Interviewer: The target is D-aminoacyl-tRNA deacylase from Euphyllophyta, possibly one domain of it: MRAVVQRVLSASVEVEGRIVSEIGAGILVLVGIHDSDVEADADYICRKVLNMRLFPNEQSGKAWDHSVMQRKFGVLLVSQFTLYGILKGNKPDFHAAMSPDQAKTFYALLVEKFRESYAADLVKGNAKTWF

The starting binder is a nanobody, numbered sequentially along its chain: QVQLQESGGGLVQAGGSLRLSCAASGRTDSIQTMGWFRQAPGKEREFVATILLSIGITYYTDSVKGRFTISRDNAKNTVYLQMNSLKPDDTAVYYCAARRGAVIGPMRIGRVDYWGQGTQVTVSS

Modelled complex:
């Protein structure tokens, strides 16, 4: 499992002309799911992302001091299978990525782990943020 | 404040190519998404392309897919639109757009935070 994490002032996902998920200040989390991933991998990524020191401490002025949880900011999860893209000769190969049907189920598990570990109303990532 | 300056527009024959540039200046550290819109005479301004600056994810309107490529140079705070296989229907004023938030998908016109002044692209038959 791979994650790319970015601080945002806001983030949104648009599908077919509609905003399907949106947060204000917080983190955008792009997740690639490997075909060998198990629940323990989801637990690990969830713990690491939620505790990552990404935000300044406004009292001390120290950069990179607070987590998203300490700031009570939003988390937007997006599944992105191209995070496991490799080249085989001149052809892209995604064989390491989990199959679409299994990955959809695994992504739902991951979203629920984030919600249980943090706050359900601050974590966005429904089935429509699946790519 | 952020200022966006487009360049690279002009007159080109059908089948030709142009590369547009958009340089961002001012408080650019808050800009997370940039893109291009265009407005043909007598038509509404329409979405062309978007790039998420952090990781380079792109989205295109259907009429330009395979012909146009948006790219970025974060060190120069600049985005580019490489326009190949140009058609007369691509004739428009092209506007650079920037947003302080991250967008996965097409950028909505009503949610653009900063606009450039536009650059004219004219494709002759």
């Amino acid at each position: 499992m791979r994650a790319v994490v970015q601080r945002v002032l806001s983030a949104s996902v648009e599908v077919e002309g509609r905003i399907v998920s949106e947060i204000g200040a917080g983190i955008l989390v792009l997740v690639g799911i490997h075909d060998s991933d198990v629940e323990a991998d989801a637990d690990y990524i969830c713990r690491k992302v939620l505790n990552m020191r990404l935000f300044p401490n406004e009292q001390s002025g120290k950069a990179w001091d607070h987590s998203v949880m300490q700031r009570k900011f939003g988390v937007l999860l997006v599944s992105q299978f191209t995070l496991y893209g490799i080249l085989k000769g001149n052809k892209p190969d995604f064989h390491a990525a989990m199959s679409p049907d299994q990955a959809k189920t695994f992504y739902a598990l991951l979203v629920e782990k984030f919600r249980e570990s943090y706050a359900a109303d601050l974590v966005k990532g429904n089935a429509k943020t699946w790519f | 404040q952020v200022q966006l300056q487009e360049s690279g527009g002009g007159l080109v024959q059908a089948g030709g190519s142009l590369r547009l540039s958009c340089a961002a200046s001012g408080r650019t550290d808050s800009i997370q998404t940039m893109g291009w819109f265009r407005q043909a005479p007598g038509k509404e301004r329409e979405f062309v392309a978007t790039i998420l600056l952090s990781i380079g994810i792109t989205y295109y309107t259907d009429s330009v897919k395979g012909r146009f490529t948006i790219s970025r140079d974060n060190a120069k705070n600049t985005v580019y639109l490489q326009m190949n296989s140009l058609k007369p229907d691509d004739t428009a004023v092209y506007y650079c757009a920037a947003r302080r938030g991250a967008v996965i998908g097409p950028m909505r016109i009503g949610r653009v935070d900063y606009w450039g002044q536009g650059t004219q692209v004219t494709v002759s038959s």

Where do they meet?

Designer: Mostly along the target's strands. In CDR3, Ala102 and Ile104 pair backbone to backbone with target Ser10, Ser12 and Glu14, while Arg111 forms a salt bridge with target Glu22. CDR2 reaches target Gln6, Leu30 and Gln80, and Gln32 in CDR1 hydrogen-bonds to the backbone of target Arg7. All structures and binding effects here are predictions, not measurements, and may be mistaken.

Interviewer: Each candidate is compared with the parent sequence, the best design so far. What does L52Q in CDR2 do?

Designer: It ranks worse. Leu52 grazes target Gln6 and Leu28, whereas glutamine grazes only Gln6. Hydrogen bonds from binder Ser54 to target Gln6 and binder Arg108 to target Gly17 also disappear, so the leucine may help position the loops.

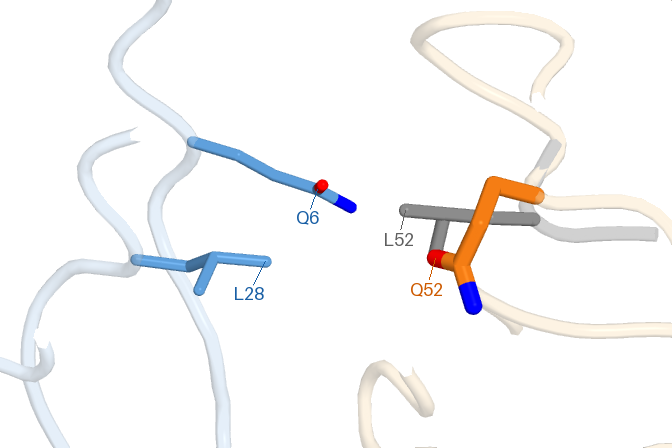
L52Q beside target Gln6 and Leu28, with the old side chain gray, the new one orange and target residues blue. In every panel, a dashed line is a polar contact in that particular model; a bond that most other predictions lack is treated as absent in the text.

Interviewer: And P106K, in CDR3?

Designer: That ranks better and becomes the parent sequence. Both proline and lysine lie against target Glu14, so the contacts don't explain the gain. A positive charge near that acid plausibly helps, though no salt bridge appears.

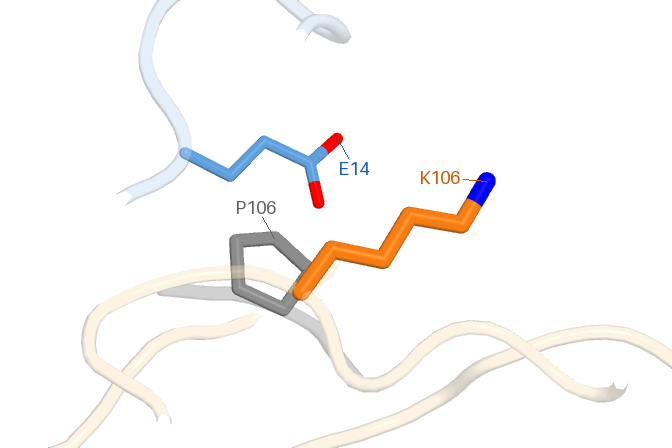
P106K with target Glu14.

Interviewer: What about A102I+K106E?

Designer: It ranks far lower, with no reliable binding arrangement. In the parent, Ala102 bonds to the backbone of target Ser10 and Ser12 and rests on Ala11. Isoleucine might crowd that spot, and glutamate might repel target Glu14, but this pair can't separate the effects.

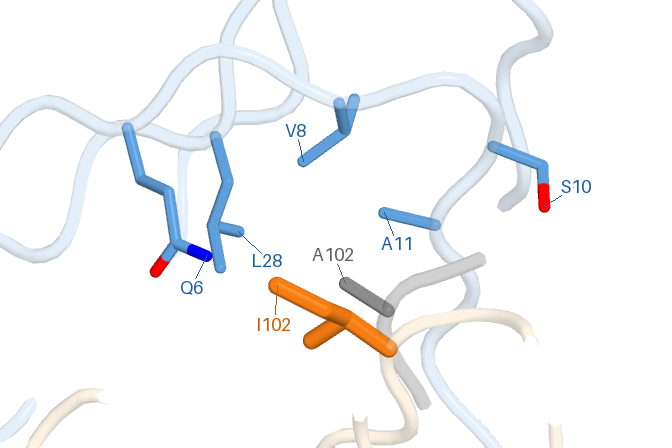
A102I among target Gln6, Val8, Ser10, Ala11 and Leu28.

Interviewer: How does I55L in CDR2 fare?

Designer: It comes out behind in the prediction. Ile55 sits against target Leu30, and leucine keeps that contact while adding target Val4. The contacts offer no reason for the drop.

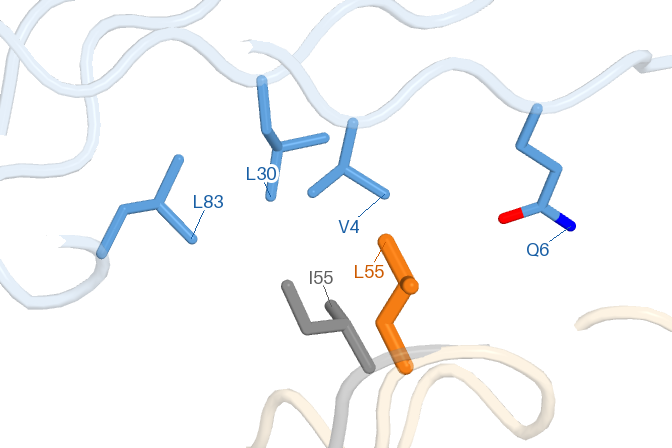
I55L near target Val4, Gln6, Leu30 and Leu83.

Interviewer: Suppose we take A102Y+I104F.

Designer: The pair is computed to be strongly unfavorable, and its placement is uncertain. Both positions pair with the target's strand, and Ile104 also nestles against target Val13, Leu28 and Val78. Aromatic rings may be too large here, though either could be responsible.

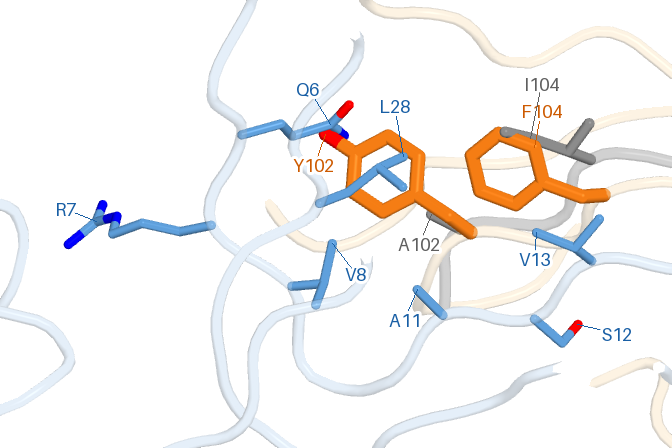
A102Y+I104F laid onto the earlier design's pose, with target Gln6, Arg7, Val8, Ala11, Ser12, Val13 and Leu28.

Interviewer: And A102I alone?

Designer: It ranks far worse, again without a dependable pose. This mutation is therefore damaging even with Lys106 intact. I infer that alanine's small methyl group suits the space by target Ala11 better than a branched side chain.

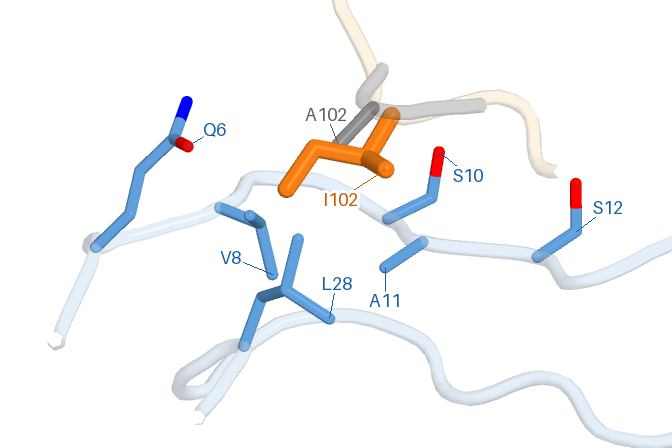
A102I laid onto the earlier design's pose, with target Gln6, Val8, Ser10, Ala11, Ser12 and Leu28.

Interviewer: What happens with V103H, between those strand-pairing residues?

Designer: It ranks higher and is carried forward alongside P106K. Valine only brushes target Ser12, but histidine hydrogen-bonds to its side chain and backbone and leans on target Glu14. Binder Arg99 gains a bond to Ser12 and binder Lys106 a backbone bond to Glu14, although binder Arg108 loses a salt bridge to Glu14. A polar ring seems well matched to this polar face of the strand.

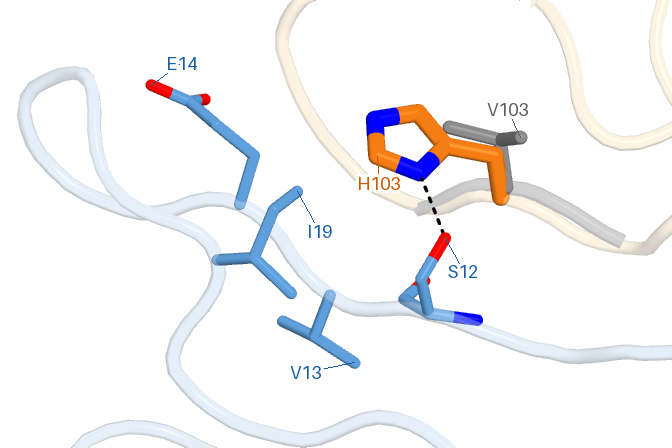
V103H with target Ser12, Val13, Glu14 and Ile19.

Interviewer: From there, H103L+I104F?

Designer: This candidate falls far behind in the prediction, with no trustworthy pose. Leucine cannot make histidine's side-chain hydrogen bonds, and phenylalanine may not fit where Ile104 meets target Val13, Val78 and Phe131. Neither can be blamed individually.

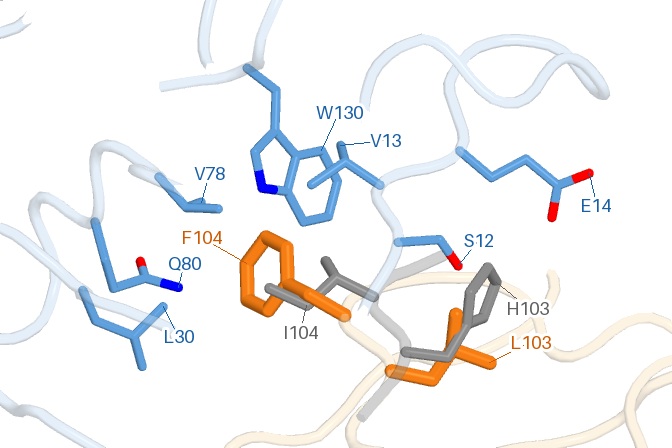
H103L+I104F amid target Ser12, Val13, Glu14, Leu30, Val78, Gln80 and Trp130.

Interviewer: What does G101M do, just before the paired stretch?

Designer: It ranks much lower, and no convincing complex emerges. Gly101 hardly contacts target Ser10, so its value may lie in taking up little room or allowing a backbone bend that methionine resists.

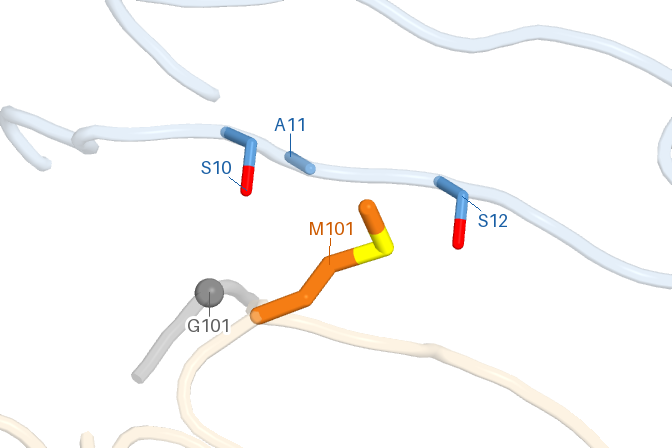
G101M by target Ser10, Ala11 and Ser12.

Interviewer: How about I55L+A102P?

Designer: The combination is computed to be very unfavorable, leaving the binder's position unresolved. Proline lacks the backbone amide hydrogen that Ala102 can offer the target strand, so it could disrupt pairing with Ser10 and Ser12. The leucine may contribute too.

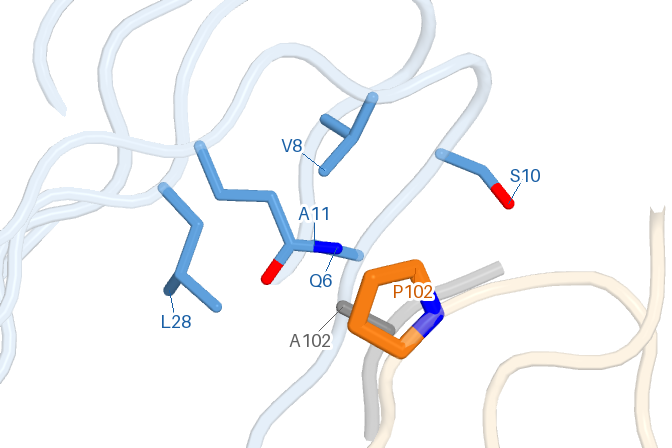
A102P with target Gln6, Val8, Ser10, Ala11 and Leu28.

Interviewer: And I55L by itself, now that the parent has His103?

Designer: It ranks worse here too. Ile55 touches target Val4 and Leu30 in this parent, leucine keeps only Leu30, and binder Ile57 loses target Gln80. Since leucine trails whether it gains or loses Val4, isoleucine's branching may be what matters.

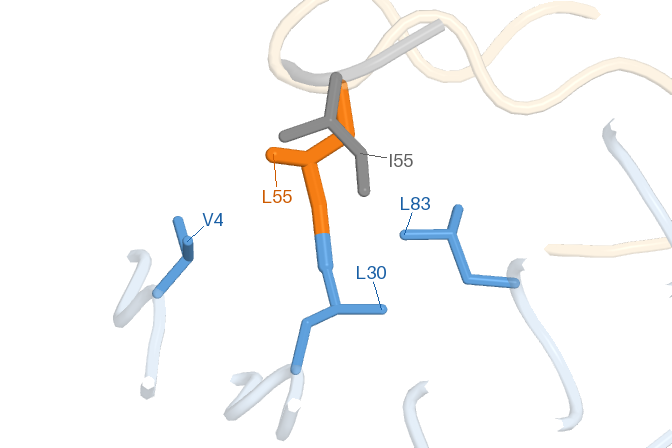
I55L beside target Val4, Leu30 and Leu83.

Interviewer: Staying in CDR2, what about S54D+I57V?

Designer: It ranks about level, so the parent stays. Aspartate preserves serine's hydrogen bond to target Gln6 and adds packing there, while the shorter valine gives up target Gln80. Binder Gln32, Tyr59 and Ala102 gain contacts, and binder Arg99 loses its bond to target Ser12. The changes may offset one another.

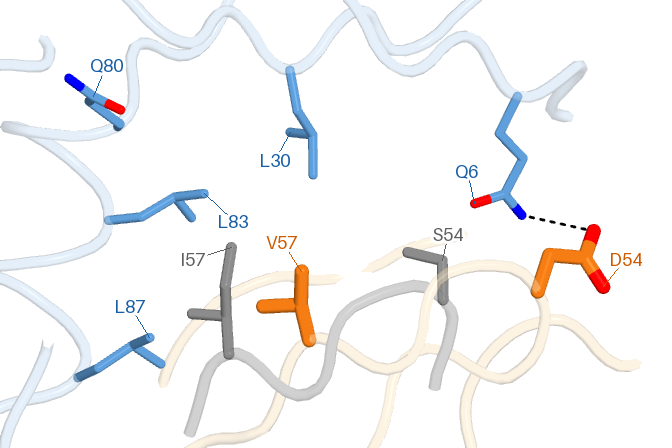
S54D+I57V with target Gln6, Leu30, Gln80, Leu83 and Leu87.

Interviewer: Where does K106I land?

Designer: Behind the parent in the prediction. Isoleucine retains the backbone bond to target Glu14 and adds packing against it, while binder Arg99 switches from target Ser12 to Ser10. The drop fits the idea that a positive charge near Glu14 is worth more than hydrophobic contact.

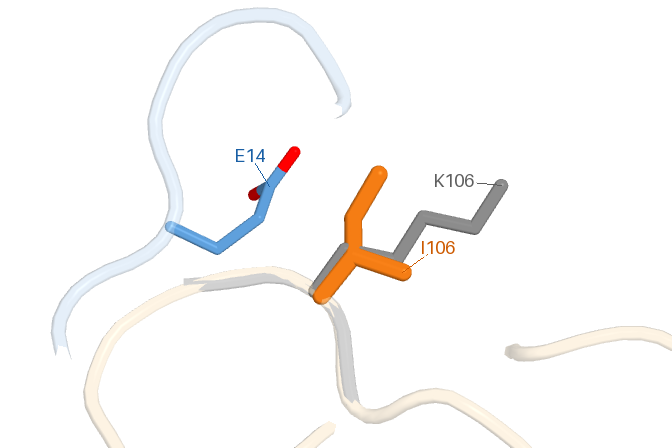
K106I next to target Glu14.

Interviewer: And A102I+K106P?

Designer: It ranks far lower. This time Ile102 is modelled with its strand pairing intact, touching target Val8, Gln6 and Leu28 in place of Ala11. Proline loses Lys106's backbone bond to target Glu14. Both substitutions go against earlier preferences, and the extra packing doesn't compensate.

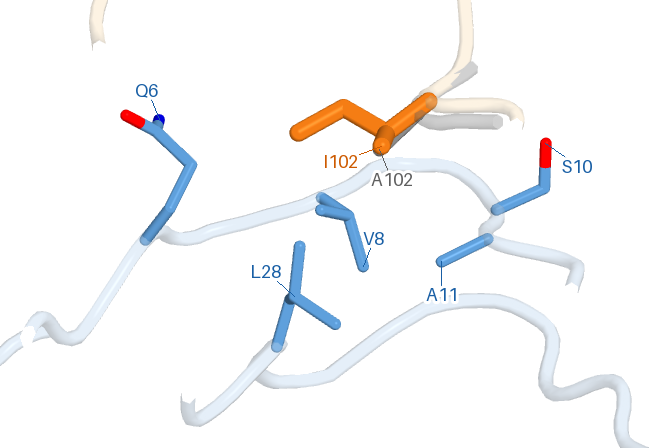
A102I surrounded by target Gln6, Val8, Ser10, Ala11 and Leu28.

Interviewer: What do I57P+Y59I do in CDR2?

Designer: Together they are computed to be unfavorable. Position 57 loses target Gln80, and position 59 loses its faint contact with target Glu14. Binder Arg108 regains a salt bridge to Glu14, but the bonds from binder Lys106 to Glu14 and binder Arg111 to target Glu22 vanish. Reshaping CDR2 may disturb CDR3.

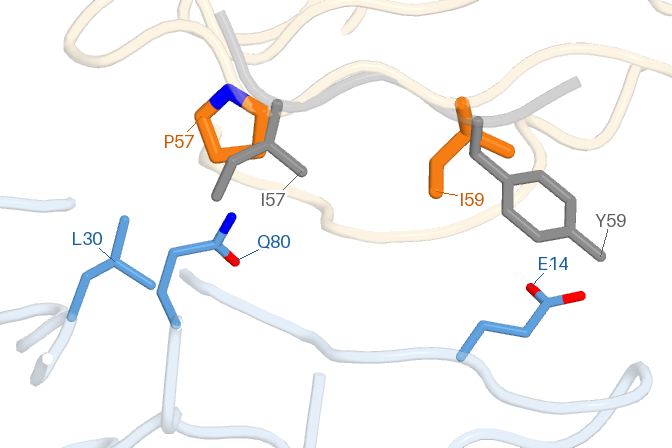
I57P+Y59I with target Glu14, Leu30 and Gln80.

Interviewer: How does I57H+K106N compare?

Designer: It ranks much worse. Histidine hydrogen-bonds to target Gln80 and touches Leu30, but asparagine loses lysine's charge and its backbone bond to target Glu14. Binder Ser54 and Arg99 lose hydrogen bonds too. Those losses may outweigh the new bond, though each mutation's share is unclear.

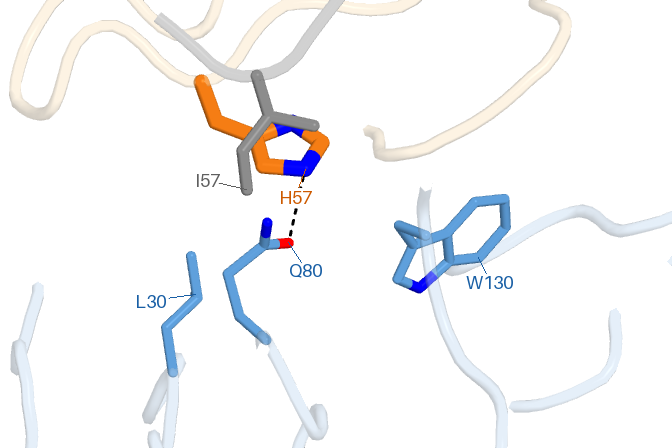
I57H near target Leu30, Gln80 and Trp130.

Interviewer: What about G105H in CDR3?

Designer: It comes out far behind in the prediction. Glycine only skims target Glu14, whereas histidine bonds to its backbone and presses against both it and target Phe131. Those added contacts don't explain the result; perhaps the loop needs glycine's flexibility.

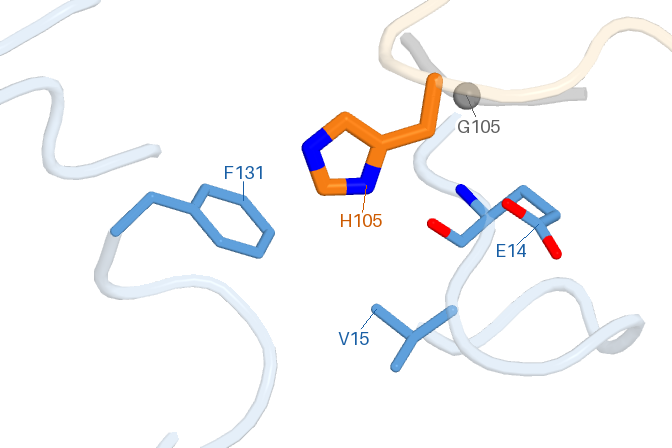
G105H with target Glu14, Val15 and Phe131.

Interviewer: And S54E+R108K?

Designer: The pair ranks better and becomes the parent sequence. Glutamate trades serine's hydrogen bond to target Gln6 for packing against it. Arg108 lightly touches target Gly17, Arg18 and Ile19, and lysine only Gly17. Binder Gln32 gains a backbone bond to target Leu9, binder Ile55 reaches target Gln6, and binder Ile104 reaches target Leu28, while binder Arg99 and His103 lose some contact. The binder may sit more snugly, but neither mutation can be credited alone.

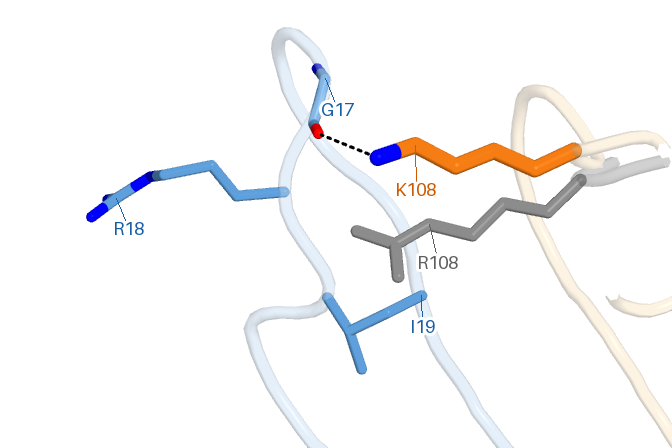
R108K beside target Gly17, Arg18 and Ile19.

Interviewer: Which design is best overall?

Designer: The one carrying S54E+V103H+P106K+R108K, which ranks far better than the start and has a confidently predicted interface: QVQLQESGGGLVQAGGSLRLSCAASGRTDSIQTMGWFRQAPGKEREFVATILLEIGITYYTDSVKGRFTISRDNAKNTVYLQMNSLKPDDTAVYYCAARRGAHIGKMKIGRVDYWGQGTQVTVSS

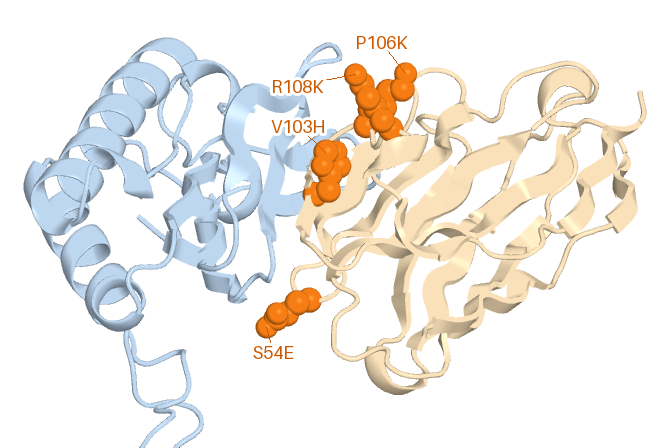
The whole final complex, with the target pale blue, the binder pale orange and side chains that differ from the start as orange spheres.

Interviewer: So what does this target want from a binder?

Designer: The predictions favor a CDR3 that pairs with the target strand from Ser10 to Glu14. On the binder, that means a small alanine at 102, a hydrogen-bonding histidine at 103 facing target Ser12, and isoleucine at 104 against target Val13 and Leu28, with glycines at 101 and 105. Lysine at 106 is preferred near target Glu14.

Around that core, the best design has Gln32 bonding to the backbone of target Arg7 and Leu9, Arg111 bridging to target Glu22, and Ile55 and Ile57 covering target Leu30. Leu52 is worth keeping, and Glu54 against target Gln6 is supported only together with Lys108.

The predictions argue against bulk at 101, 102 and 105, leucine at 55, and giving up Lys106. Phenylalanine at 104 and proline at 57 or 102 are suspect, though they appear only in combinations. Added contacts alone are a poor guide here, since several candidates gain them and still rank lower.